A tyrosine on a helix of the target, a DUF2787 domain-containing protein, lies where the strands, a loop and a helix of a 67-residue minibinder converge. The site also includes a hydrophobic patch, an exposed strand edge and an aspartate-rich loop.

Target sequence: MKLTFDRSQCFVVPDALLSILNSTLAELTPPDTNSDTIILNFRDPDYSADDGGFHPVEIRLVKPHEFWQFAYITDFSFQGLPYPELVVDIDVCFIGEQVYSIYGGWLDKTSGEELKELFLTNFISYVEMEVFKVEVTFH

Starting binder: RDLSVIFLRSPRTGNLHAVIVPRGDPDAVEAARSLFRRFGGALPNSSARKGSPAERRARRAFARALA

Here is the predicted structure of the unmutated complex.
Amino acid sequence: MKLTFDRSQCFVVPDALLSILNSTLAELTPPDTNSDTIILNFRDPDYSADDGGFHPVEIRLVKPHEFWQFAYITDFSFQGLPYPELVVDIDVCFIGEQVYSIYGGWLDKTSGEELKELFLTNFISYVEMEVFKVEVTFH
Amino acid sequence: RDLSVIFLRSPRTGNLHAVIVPRGDPDAVEAARSLFRRFGGALPNSSARKGSPAERRARRAFARALA
Repeated sequence: MKLTFDRSQCFVVPDALLSILNSTLAELTPPDTNSDTIILNFRDPDYSADDGGFHPVEIRLVKPHEFWQFAYITDFSFQGLPYPELVVDIDVCFIGEQVYSIYGGWLDKTSGEELKELFLTNFISYVEMEVFKVEVTFH
Repeated sequence: RDLSVIFLRSPRTGNLHAVIVPRGDPDAVEAARSLFRRFGGALPNSSARKGSPAERRARRAFARALA
């Protein structure tokens, strides 16, 4: 399938990210023609709490009308001892128009834009390095 | 693509965090360090315990991709 994105959303994402999403979805067909939600999970199978690795990322896309929109782009990391749990560490929340950091909370606009740009630039590079396995879910 | 990687050590965890920056751009490096300090020594996308197999795997992946 090929997605046409809404280009008027509150955060600008790099065109390279849109290309990655379309390449990932190119040979997939939704099981239902009424599917209005796509969830992409990028996972490094070698990521562990003990050693680290590349953090998992989840992207949620929604289609309220004719164009696909981002709902969120979320990075997760293992946190806590002695029993680490995988938790949200960055959330680019399009619905709330804010960026979350686990260490900074919901950020002011300038800091949020800076963190979003760094996050997305690095994520795009990691996808291009082929460090992730990708799982796609349709709803 | 004219990129390099820097590794920043979290004072909270001791883990290394990879940050991809434009090659030969000290202002971009300083911006990344400033963000890292403001976010408690954590940046997303990757982390690895110093000296671990994950650090070595990440360094090899970056060397291959950014050479």

All structures and shifts in binding described here are computed, and none has been checked by experiment.

## Step 1: N15W and N45S

Binder N15, in the second strand, has no stable contact, while loop residue N45 pairs with the backbone of target H55 and rests against F119, N122 and Y126. Mutating both brings a large predicted gain and is carried forward. W15 lies across target D50, D51 and G52, and S45 retains only H55 and Y126. The broad indole surface may explain the gain, though neither mutation is tested alone.

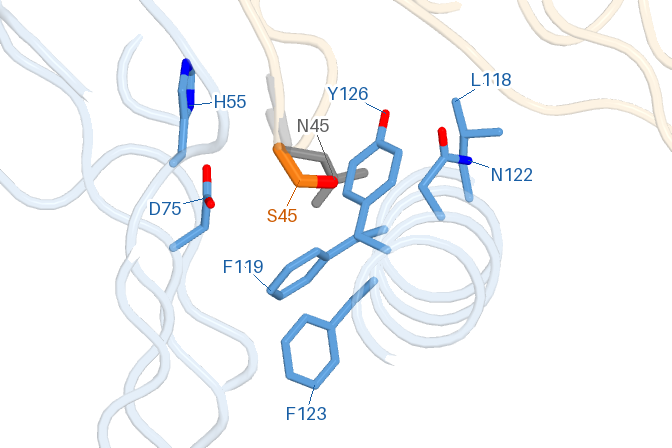
Binder N45S near target H55, F119, N122 and Y126, with the old side chain gray, the new one orange and target residues blue. These views use one predicted model apiece and draw its polar contacts as dashes; the text counts only contacts that most of the models share.

## Step 2: R49K and R57D

Binder loop residue R49 hydrogen-bonds to target D50 and forms a salt bridge with D51; R57, in the second helix, pairs with target D44 and D46. Predicted affinity is much lower, and the variant is dropped. It cannot be placed reliably, but an aspartate facing aspartates would probably be repelled.

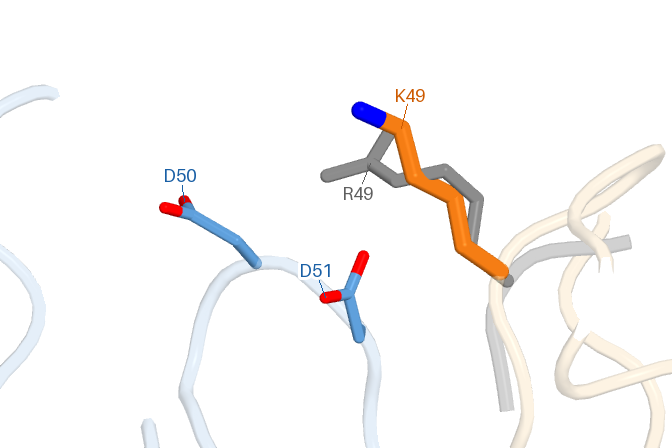
Binder R49K beside target D50 and D51.

## Step 3: R12E and S46N

Binder loop residue R12 leans on target Y103, and S46, in the third strand, contacts target F54 and hydrogen-bonds to Y126. Predicted affinity is essentially unchanged, so neither mutation is kept. N46 reproduces the serine's interactions, while E12 lets go of target Y103, suggesting that this contact contributes little.

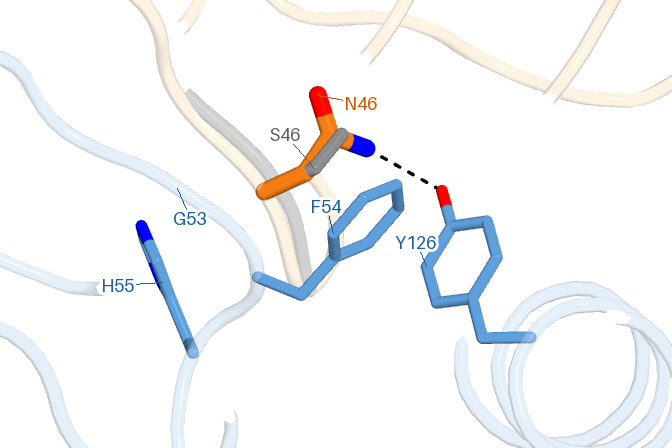
Binder S46N with target F54, H55 and Y126.

## Step 4: V19F and S47Y

Both binder positions lie in strands: V19 touches target L118, and S47 hydrogen-bonds to target G53 and H55. A large predicted loss rules the pair out. No dependable arrangement of the complex emerges; either aromatic ring may be too bulky for the space it inherits.

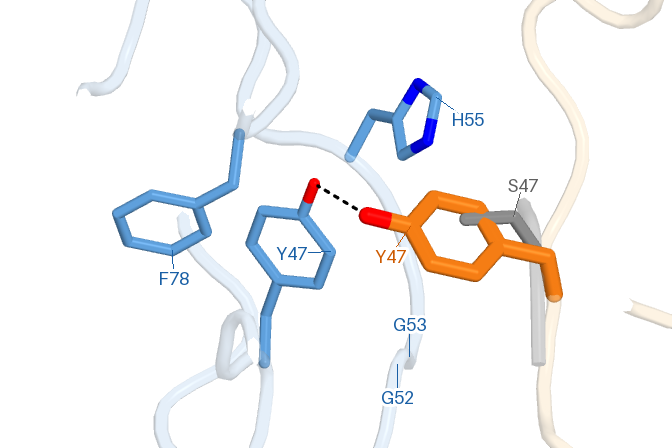
Binder S47Y near target G52, G53 and H55.

## Step 5: P44F and A61G

Binder loop residue P44 nestles among target I90, L118 and F119, whereas A61, in the second helix, only grazes target M129. The variant has far lower predicted affinity and is set aside. F44 gains a backbone hydrogen bond to target H55 but loses I90 and F119. Phenylalanine may fit the patch poorly, and glycine, still skimming target M129, may loosen the helix.

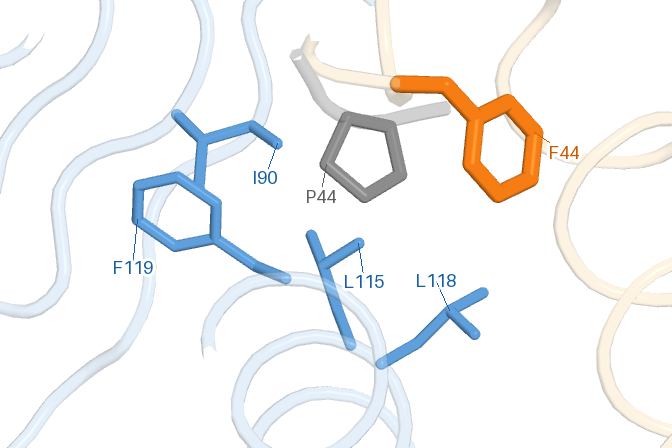
Binder P44F against target I90, L115, L118 and F119.

## Step 6: F39N and R57L

Binder F39, in the first helix, covers target G104 and L107, and R57 engages target D44 and D46. Replacing them produces a large predicted loss, leaving the step 1 design in place. The modelled placement is uncertain, but both mutations plausibly mismatch their surroundings, offering an amide to a nonpolar surface and a hydrocarbon to acids.

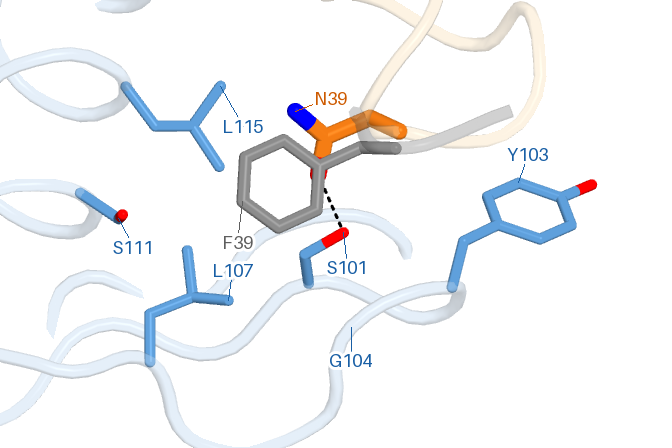
Binder F39N near target G104, L107 and L115.

## Step 7: P44I and F62L

Binder P44 occupies the hydrophobic patch, and F62, in the second helix, meets target F54, Y126 and M129. Predicted affinity is sharply lower, and both mutations are discarded. I44 makes only a backbone hydrogen bond to target H55, L62 reaches only target M129, and binder R49 loses its salt bridge. Thinner packing in both regions is the likely cause.

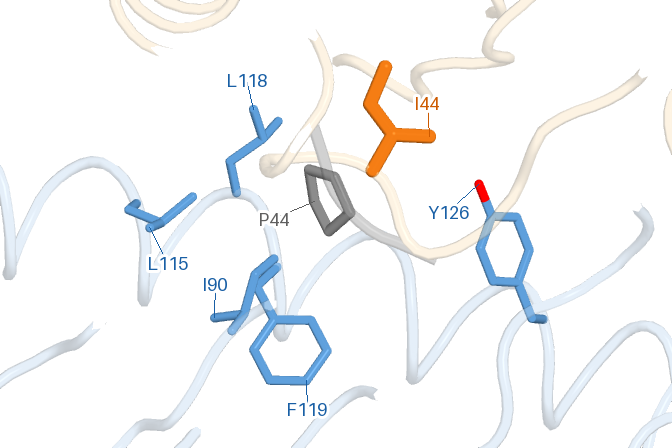
Binder P44I with target I90, L118 and F119.

## Step 8: F39L and S45N

Binder F39 rests on target G104 and L107, while S45, here returned to asparagine, contacts target H55 and Y126. The result is a predicted gain, and this becomes the best design so far. L39 touches target S101, L107 and L115, and N45 has the same partners as the serine. Binder P44 also reaches target L115, though L35 leaves target L118. Leucine may fit more snugly here, but its share cannot be separated from that of asparagine.

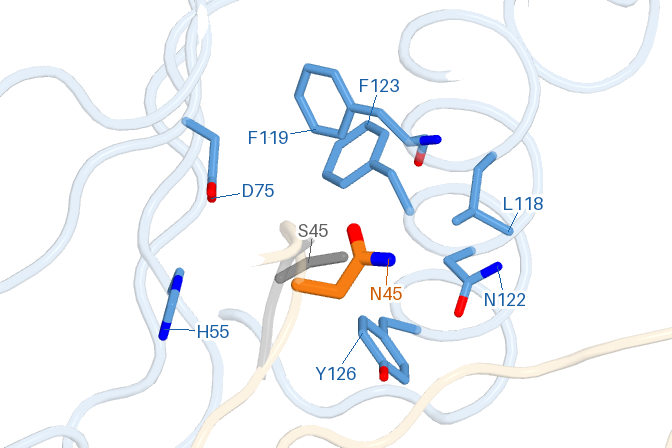
Binder S45N among target H55, F119 and Y126.

## Step 9: P44I and R49N

Binder P44 now sits against target I90, L115 and F119, and R49 holds target D50 and D51. With both replaced, predicted affinity is much lower, and the pair is rejected. I44 shifts to target L118 and N122, while N49 keeps the backbone bond to target D51 without the salt bridge. Displaced packing and lost charge pairing could each contribute.

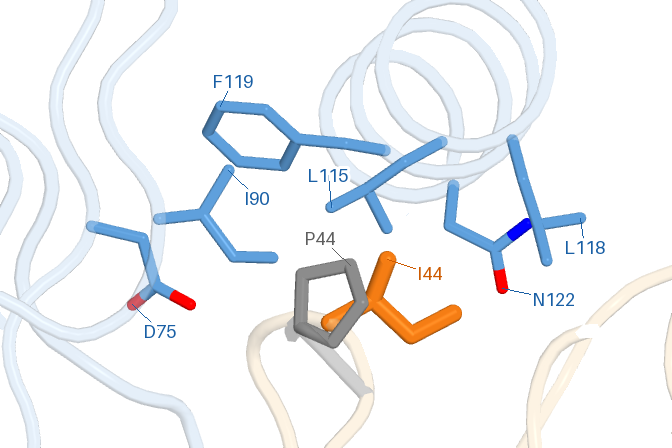
Binder P44I beside target I90, L118, F119 and N122.

## Step 10: W15N and N45Q

Binder W15 covers target D50 to G52, and N45 adjoins target H55 and Y126. A large predicted loss follows, so neither mutation stays. N15 finds no lasting partner, and binder S46 and S47 lose hydrogen bonds, although Q45 adds target D75 and F119. Those additions apparently cannot offset what is given up.

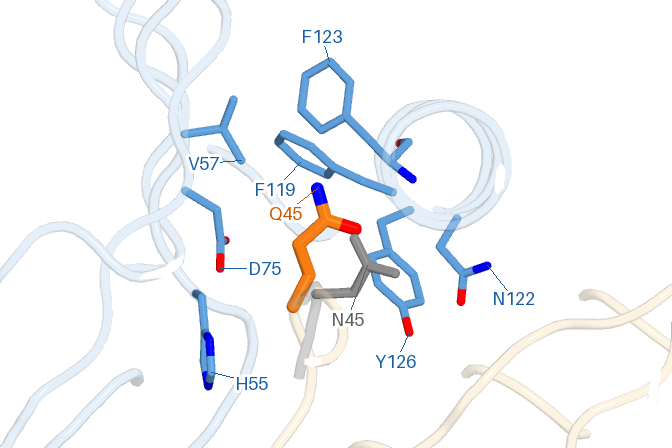
Binder N45Q with target H55, D75, F119 and Y126.

## Step 11: W15D and N45S

The same binder residues change, W15 on the target's acidic loop and N45 beside target H55 and Y126. Predicted affinity is far lower, and the variant is dropped. S45 preserves the asparagine's contacts, but D15 is disengaged and binder R49 loses its salt bridge. An acid probably makes a poor neighbour for target D50 and D51.

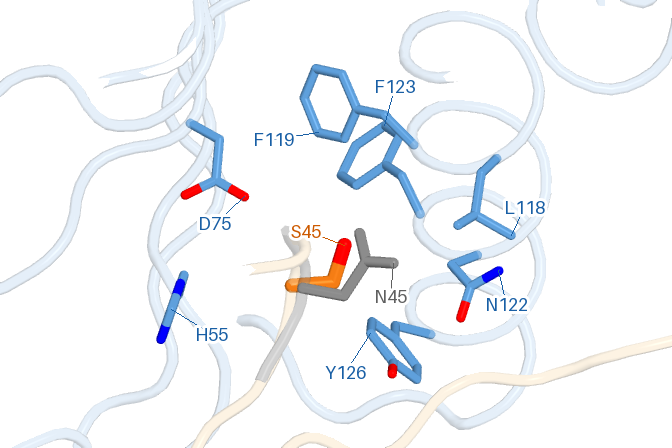
Binder N45S near target H55, F119 and Y126.

## Step 12: S10D and W15N

Binder S10, in the first strand, has no persistent target contact, whereas W15 lies on the acidic loop. The predicted loss is large, and the step 8 design stands. Neither new residue engages the target. Because binder N45 is unchanged, this points more directly to the tryptophan, although D10 could also disturb the binder itself.

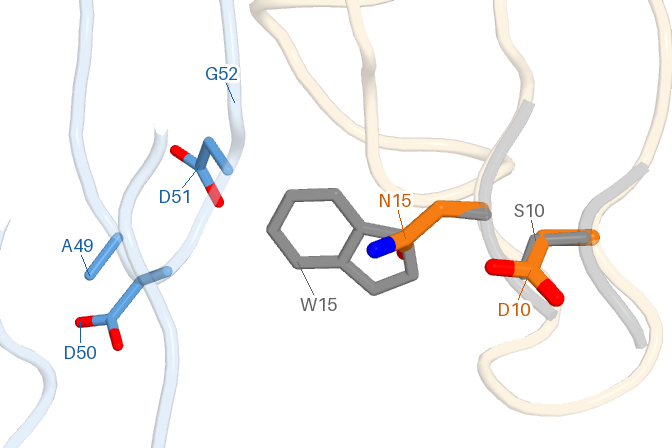
Binder W15N and S10D, with target A49, D50, D51 and G52.

## Step 13: L43N and R57K

Binder loop residue L43 contacts target L118, and R57 bridges target D44 and D46. The pair gives much lower predicted affinity and is not retained. Without a trustworthy model of the complex, the explanation is tentative: asparagine removes hydrophobic surface, and lysine keeps the charge but lacks arginine's broad hydrogen-bonding group.

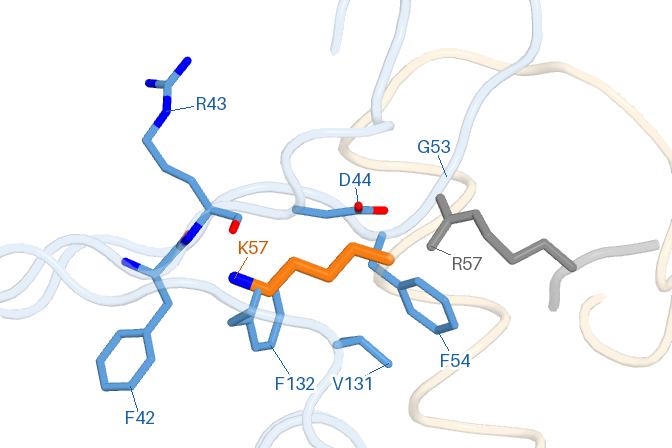
Binder R57K, laid onto the earlier design's pose, near target R43, D44 and F54.

## Step 14: R12L and N45M

Binder R12 lies against target Y103, and N45 against target H55 and Y126. Predicted affinity holds roughly level, and the best design so far is unchanged. L12 merely brushes target Y103. M45 keeps the asparagine's partners, extends to target V57, F119 and F123, and adds a backbone hydrogen bond to D75. The contacts do not explain why this brings no net benefit.

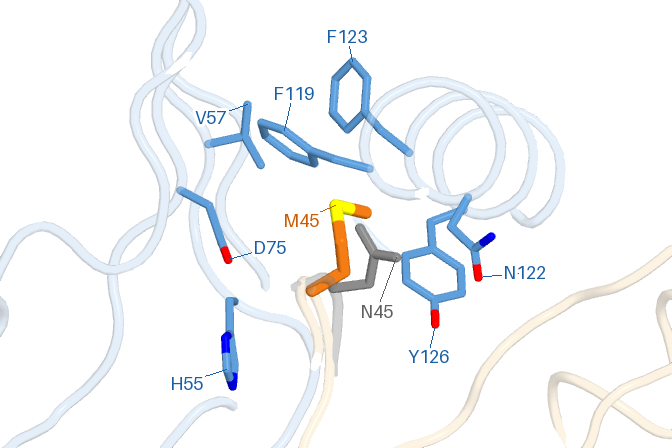
Binder N45M among target V57, F119, F123 and Y126.

## Step 15: A54G and A65S

In the binder's second helix, A54 touches target D51 and G52, and A65 touches target M129. These mutations cause a large predicted loss and are discarded. G54 scarcely reaches target D51 and binder R49 stops packing against it, while S65 still meets target M129. Both replacements favor helices less than alanine does, which may compound the modest contact changes.

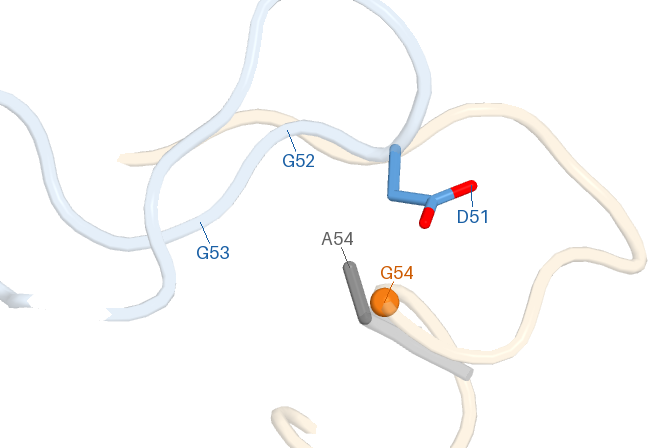
Binder A54G beside target D51, G52 and G53.

## Step 16: A42D and A48F

Binder loop residue A42 rests on target Y103, and A48, in the third strand, lightly touches target D51 and G52. Predicted affinity is higher, and both mutations are carried forward. F48 lies over target G53 and F54, and binder I20 gains target T121 and S125. D42 keeps target Y103 but approaches the like charge of D89. The added packing plausibly outweighs that repulsion, though neither mutation is isolated.

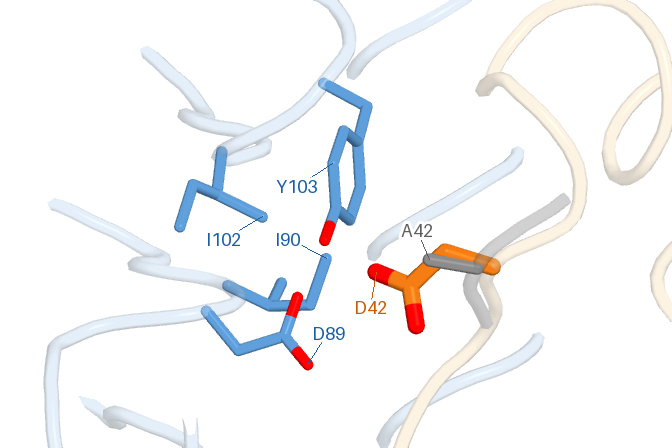
Binder A42D near target D89 and Y103.

## Step 17: N45Y and A58E

Binder N45 now hydrogen-bonds to target H55 and contacts V57, D75, F119 and Y126; A58, in the second helix, touches target F54. The outcome is a predicted loss, and the pair is not kept. Y45 reaches target N122 and F123, and E58 hydrogen-bonds to target G53. However, binder A18 loses its bond to target N122, and I20 leaves target T121 and S125, suggesting that the larger side chains displace the second strand.

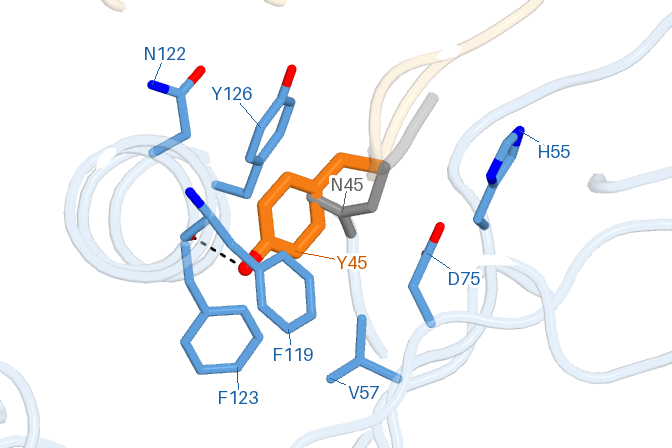
Binder N45Y with target F119, N122, F123 and Y126.

## The resulting interface

The best design overall comes from step 16. It differs from the start by N15W, F39L, A42D and A48F, and its predicted affinity is far higher.

Final binder: RDLSVIFLRSPRTGWLHAVIVPRGDPDAVEAARSLFRRLGGDLPNSSFRKGSPAERRARRAFARALA

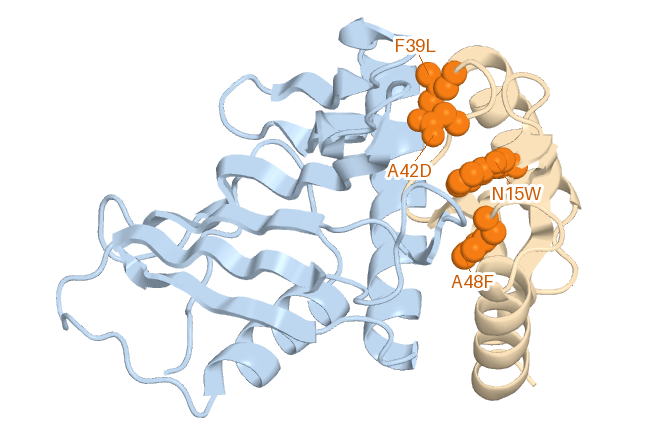
The final complex, with the target pale blue, the binder pale orange and side chains that differ from the start as orange spheres.

Since the mutations come in pairs, preferences at single positions remain inferences. At the target's acidic loop, the predictions favor a tryptophan at binder position 15 and arginines at 49 and 57. Along the target's G53 to H55 strand, they favor backbone pairing through binder N45 and a small S47, with binder F48 and F62 against target F54 and the latter also on Y126. The hydrophobic surface around target L115, L118 and F119 appears best served by proline at binder position 44 and aliphatic residues at 19, 39 and 43.

Binder positions 12, 45 and 46 tolerate some variation, although extra contacts at 45 do not ensure a predicted gain. The predictions disfavor acids facing the acidic loop, polar replacements for the leucines, aromatic bulk at 19 or 47, and glycine in the second helix.